Side-chain substitutions in a nanobody against an Actinomadura protein

The target is a cyclic nucleotide-binding domain-containing protein from Actinomadura. The modelled site spans strands and neighboring loops, where alanines and valines lie among a few polar and charged residues.

Target sequence: MAEPHRAALAATADAVAAPAGHRFFEEGDPAQRFWLLRSGKVALDLQVPGRGAVVVETLPASSMLGWSWLFPPHRWRFGAVAAAPVTAFRFDGRRVRELCAADLRLGYDLLLRFGAVMLDRLMATRVRMLDLYAHPEELR

Starting nanobody (VHH): EVQLVESGGGLVQAGGSLRLSCVASGIIVSKRNLAWYRQPPGNERDWVATIIANAGIYADSVKGRFTVSRDNAKNTLYLQMNSLEPEDTATYYCWDNKSDIWGQGTLVTVSS

Structure prediction before any mutation:
Amino acid sequence: MAEPHRAALAATADAVAAPAGHRFFEEGDPAQRFWLLRSGKVALDLQVPGRGAVVVETLPASSMLGWSWLFPPHRWRFGAVAAAPVTAFRFDGRRVRELCAADLRLGYDLLLRFGAVMLDRLMATRVRMLDLYAHPEELR
Amino acid sequence: EVQLVESGGGLVQAGGSLRLSCVASGIIVSKRNLAWYRQPPGNERDWVATIIANAGIYADSVKGRFTVSRDNAKNTLYLQMNSLEPEDTATYYCWDNKSDIWGQGTLVTVSS
């Protein structure tokens, strides 16, 4: 990513910290922010009918937290909880969308980066679903 | 009023095991993201583990050796500590982020 693009993105962000157990967002909440994790761990969770809340993934340091802010209807598809004490950069997703609209090269580069993250998450979900079919007692 | 009461600490030789309990009142353990912290002598409290939706998440220093779990019928959080090392010597606390309530702590001493 070009240096002017990094500078523009940095201007939309501030440093934040969250203690273990802190909820960043609930599934279904308006998605207007995202985070780049610097330290700690974040658990993504989901309400599963008949099973209650389930942790579907744990995000380590250097991970991006949140991509639903980029796509309509801009609502979180998972919940997110600090699993460890977390430090992160928090970005204003509205301002980032405005930057992408003003500079399509920046927008393209961000979409490729977020697309790669979503693809990895899709593959992990498919593996987890195959494991659930191998252990049908968890479905009953 | 939220209360958390830790127990199960004691003296154990290196390589040994110990199970800590945290009995909660004023909250429902199954509905909280409770955490274990520890404070080594003369040091700050360090995060050890968190339970989220029955999943345990651990600090790297204890991963593979410690297991967090809960018993909903007893409204109790557990920390099973295996393969203990002298560096695990600390006062162990359970903590509820939502209420910002700490237990009183239980001392674990691991001898060489």
């Amino acid at each position: 990513m070009a240096e002017p693009h990094r500078a523009a993105l940095a201007a939309t962000a501030d440093a934040v910290a969250a203690p273990a157990g802190h909820r960043f967002f609930e599934e279904g909440d308006p998605a207007q922010r995202f985070w780049l994790l610097r330290s700690g761990k974040v658990a993504l969770d989901l309400q599963v009918p008949g099973r209650g809340a389930v942790v579907v993934e744990t995000l380590p340091a250097s991970s991006m937290l949140g991509w639903s802010w980029l796509f309509p209807p801009h609502r979180w598809r998972f919940g997110a909880v600090a699993a460890a004490p977390v430090t992160a950069f928090r970005f204003d997703g509205r301002r980032v969308r405005e930057l992408c609209a003003a500079d399509l090269r920046l927008g393209y580069d961000l979409l490729l980066r977020f697309g790669a993250v979503m693809l990895d998450r899709l593959m992990a979900t498919r593996v987890r679903m195959l494991d659930l079919y191998a252990h049908p007692e968890e479905l009953r | 009023e939220v209360q958390l009461v830790e127990s199960g600490g004691g003296l154990v030789q290196a390589g040994g095991s110990l199970r800590l309990s945290c009995v909660a009142s004023g909250i429902i353990v199954s509905k909280r993201n409770l955490a274990w912290y520890r404070q080594p002598p003369g040091n700050e409290r360090d995060w050890v583990a968190t339970i989220i939706a029955n999943a345990g998440i651990y600090a790297d220093s204890v991963k593979g050796r410690f297991t967090v779990s809960r018993d909903n019928a007893k409204n109790t959080l557990y920390l099973q500590m295996n393969s203990l090392e002298p560096e695990d010597t600390a006062t162990y606390y359970c903590w509820d982020n939502k209420s910002d309530i700490w237990g009183q702590g239980t001392l674990v001493t691991v001898s060489s």

Numbering runs sequentially along each chain and follows no antibody scheme. Nothing was measured: every structure and outcome here is a computed prediction. Each variant was built on, and compared with, the best design so far, called the working design.

1. In a word, the prediction for N33Q was worse, and by a wide margin. Binder N33, in CDR1, had rested against target V81, whereas the glutamine variant could not be placed reliably. Glutamine keeps the amide but holds it one carbon farther out, which may have been an awkward fit.

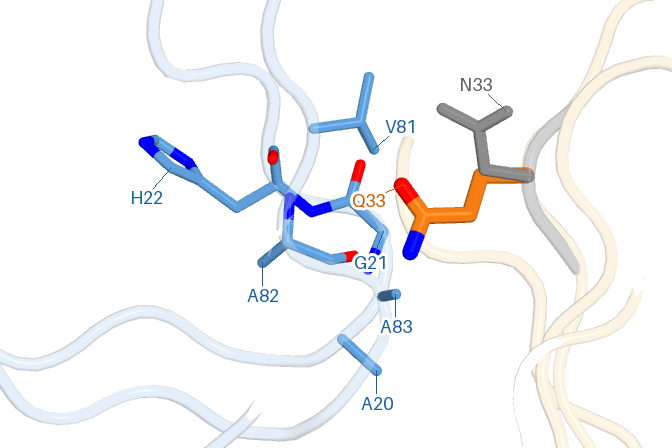
N33Q laid onto the earlier pose near target G21 and V81, with the old side chain gray, the new one orange and target residues blue. These views use one predicted model apiece and draw its polar contacts as dashes; some don't hold up in repeat predictions, and the text doesn't count them.

2. For predicted binding, I57L with Y58F was very harmful. In CDR2, binder I57 had touched target A83, and the backbone of binder Y58 had hydrogen-bonded to target K41. No dependable complex emerged, so the altered branching and the missing hydroxyl could not be judged separately.

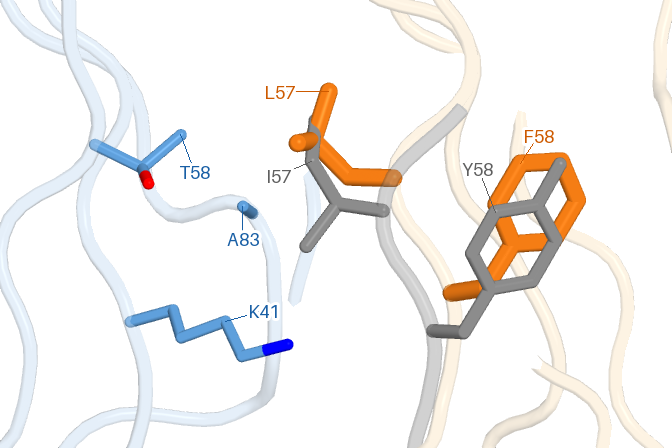
I57L and Y58F beside target K41, T58 and A83.

3. In the modelled complex, A53G was an affinity-enhancing change, and it entered the working design. The CDR2 alanine had leaned on target A53 and V54. Glycine only grazed target A53, and binder I52 lost contact with target A43. Reduced contact does not explain a gain, though glycine's backbone freedom may have eased the loop.

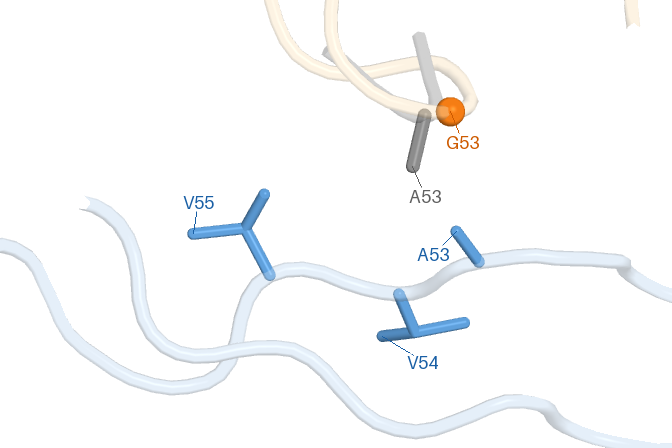
A53G beside target A53, V54 and V55.

4. Bearing I57V, the binder was predicted to bind about as strongly as before, and isoleucine stayed. Both side chains sat against target A83, suggesting that isoleucine's extra carbon contributed little.

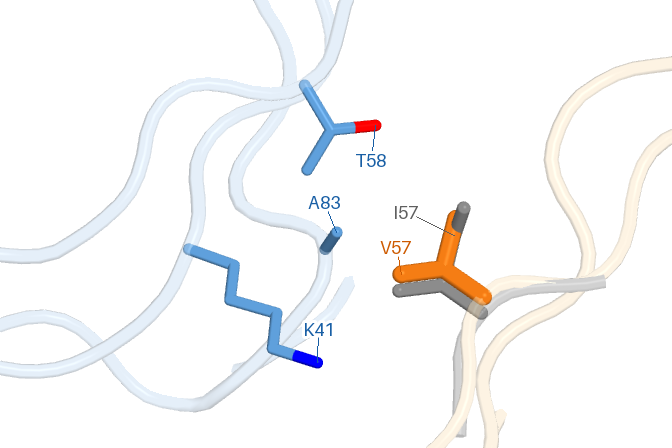
I57V near target K41, T58 and A83.

5. The binder carrying N97A performed like the working design in the prediction and did not replace it. Alanine preserved this CDR3 position's contact with target G21. Elsewhere, binder W47 gained contact with target A20, while binder Y58 lost its backbone hydrogen bond to target K41. The asparagine's amide appeared dispensable.

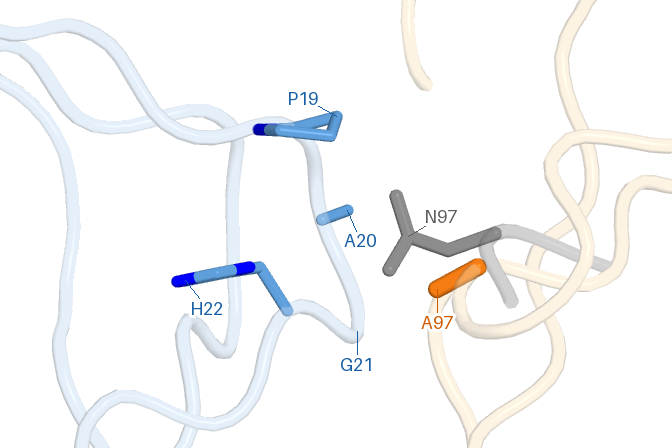
N97A alongside target P19 through H22.

6. The computed verdict on T50S with A55M was much worse. In CDR2, binder T50 had nestled against target A83 and hydrogen-bonded to its backbone, while binder A55 met target V55. The variant had no trustworthy placement. Serine's missing methyl, methionine's bulk or both could have been responsible.

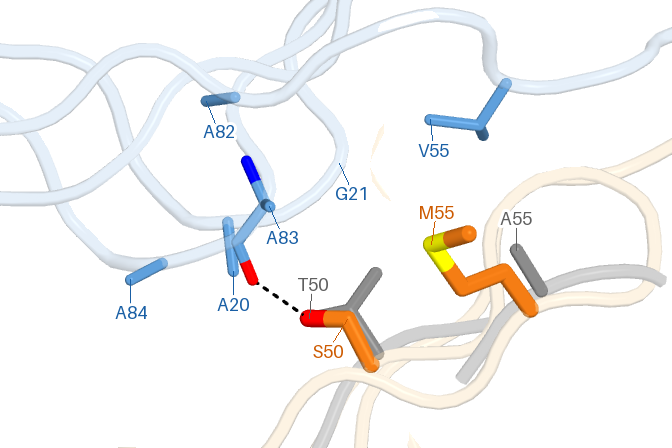
T50S and A55M near target V55, A83 and A84.

7. For binding to the target, I52H was predicted to be severely damaging. Binder I52, in CDR2, had lain across target V55, V81 and A83, and histidine left the binding geometry unresolved. A polar ring probably suited this hydrophobic patch less well than a branched hydrocarbon.

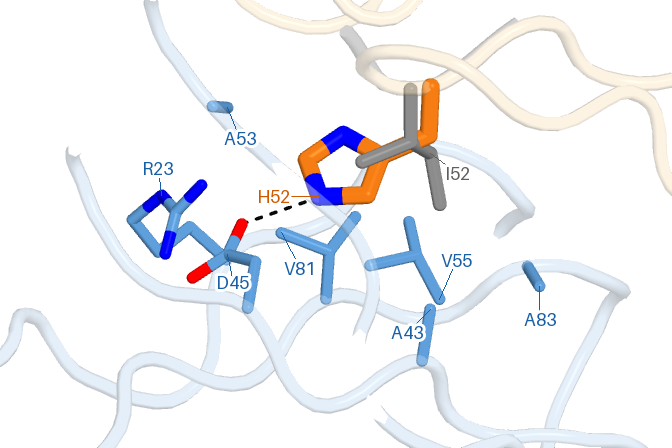
I52H among target A43, V55, V81 and A83.

8. Together, N33V and I52F sharply reduced modelled affinity. In the working design, binder N33 touched target G21 and V81 and hydrogen-bonded to the G21 backbone, while binder I52 covered its hydrophobic patch. No convincing complex remained. Valine's side chain cannot form that bond and phenylalanine may have been too bulky, but neither was tested alone.

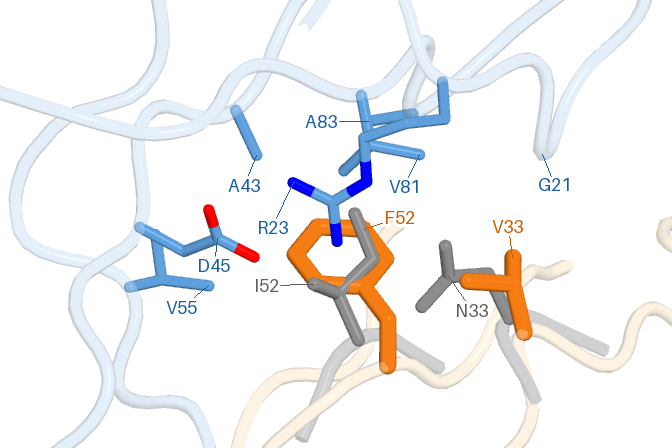
N33V and I52F near target G21, V55, V81 and A83.

9. With I57Y, the binder was expected to bind more strongly, and the substitution was carried forward. Tyrosine kept the contact with target A83 and reached target T58, adding packing and a hydrogen bond that plausibly explained the gain. Binder W47 and I52 also picked up target A20 and A43, respectively, although binder Y58 lost its backbone bond to target K41.

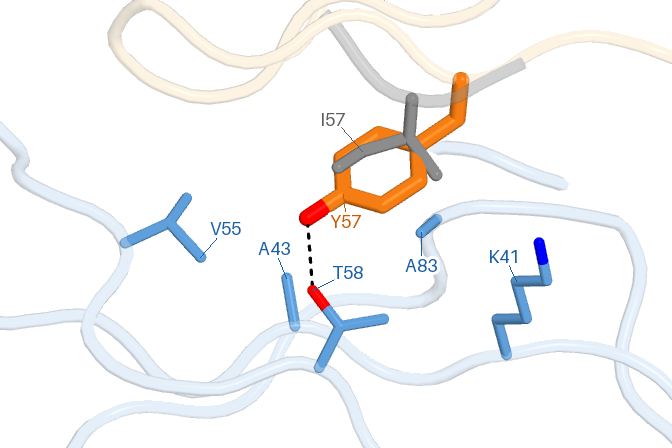
I57Y beside target K41, A43, T58 and A83.

10. The binder bearing Y57R fell far short of the working design in predicted binding. Tyrosine's contacts with target T58 and A83 gave way to an uncertain placement. Arginine can also form hydrogen bonds, but it lacks the ring, and its positive charge may have been unwelcome near target K41.

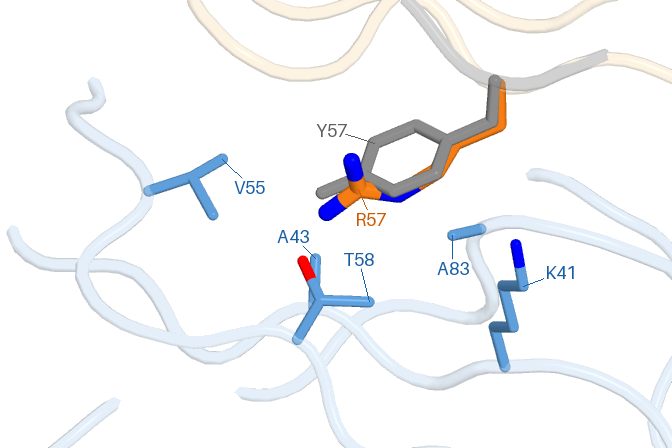
Y57R laid onto the earlier pose near target K41, T58 and A83.

11. Summed up in a word, N97Q was neutral in the prediction, and it was set aside. Glutamine retained asparagine's contacts with target G21 and H22 and extended to target P19. Touching more of this loop brought no evident benefit.

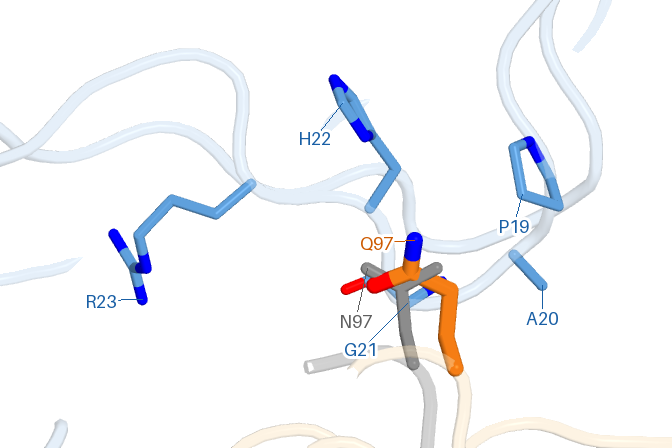
N97Q alongside target P19, G21 and H22.

12. For computed binding, N33R with I52G was highly detrimental. Binder N33 had met target G21 and V81, and binder I52 had spanned target A43, V55, V81 and A83. The variant could not be positioned with confidence. Glycine removed a hydrophobic side chain, and arginine added length and charge in the vicinity of target R23; either might have hurt.

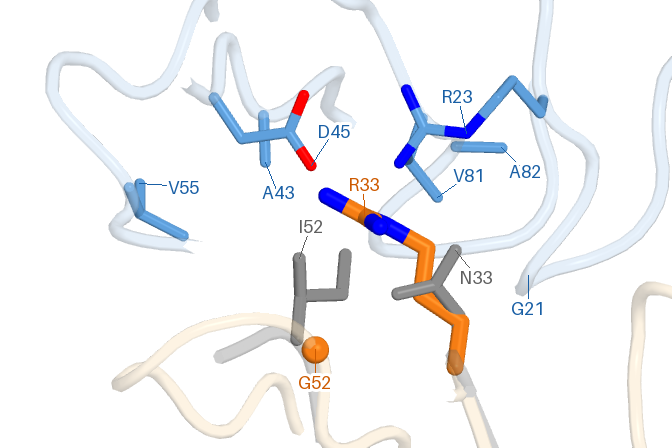
N33R and I52G laid onto the earlier pose near target G21, R23, V55 and V81.

13. The CDR3 pair W95I and N97A enhanced predicted affinity, and both joined the working design. Binder W95 had touched target P19, but isoleucine made no consistent contact. Alanine kept target G21 and let go of H22. Meanwhile, the binder's framework Y37 settled against target A20 and hydrogen-bonded to its backbone, perhaps because the smaller side chains made room. N97A alone had been neutral on an earlier design, which hints at a role for W95I, but that substitution was never isolated.

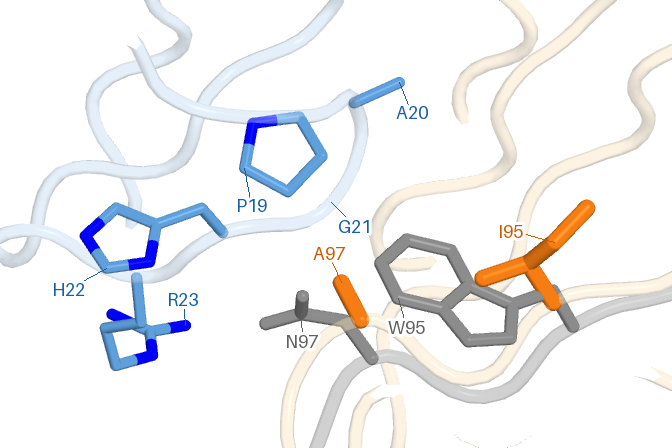
W95I and N97A beside target P19 through R23.

14. Carrying A55V, the binder had essentially unchanged modelled binding strength, so alanine remained. Either residue rested on target V55, and the added methyl groups found no new partner.

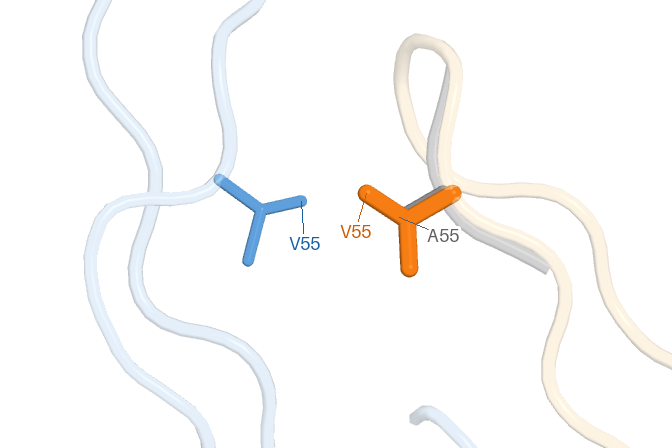
Binder substitution A55V next to target V55.

15. The binder with N33Y and G53S underperformed the working design in the prediction and was not kept. Tyrosine maintained contact with target G21 and V81 and added hydrogen bonds to target R23 and D45. Serine bonded to the backbone of target A53, which glycine had only brushed. However, packing was lost between binder Y37 and target A20, and between binder A55 and target V55. Those losses, or the cost of stripping water from polar groups, may have outweighed the new bonds.

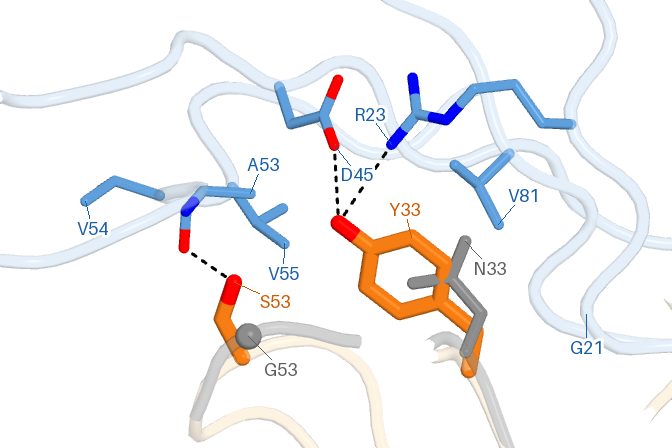
N33Y and G53S near target R23, D45, A53 and V81.

The best design overall was variant 13, which carried A53G, I57Y, W95I and N97A. Its predicted binding was far better than the starting nanobody's, with moderate confidence in the modelled interface.

Final sequence: EVQLVESGGGLVQAGGSLRLSCVASGIIVSKRNLAWYRQPPGNERDWVATIIGNAGYYADSVKGRFTVSRDNAKNTLYLQMNSLEPEDTATYYCIDAKSDIWGQGTLVTVSS

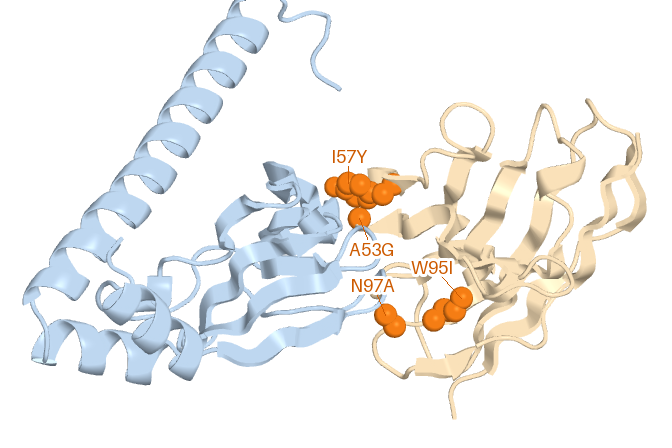
The whole final complex, with the target pale blue, the binder pale orange and side chains that differ from the start as orange spheres.

The predictions favor a binder whose CDR2 fits closely over the target's small hydrophobic residues. That means isoleucine at binder position 52 across target A43, V55, V81 and A83, threonine at 50 bonding to the target A83 backbone, and tyrosine at 57 reaching target T58. Glycine is preferred at binder position 53, while alanine or valine serves at 55. Along the target's A20 and G21, the favored arrangement uses binder N33, framework Y37 and W47, and a small residue at 97 paired with isoleucine at 95.

The predictions disfavor glutamine at binder position 33, histidine at 52 and arginine at 57. Every paired change involving binder positions 33, 50, 52 or 58 also lost ground, though the blame there cannot be divided. Extra hydrogen bonds deserve caution on this surface when they come at the expense of existing packing.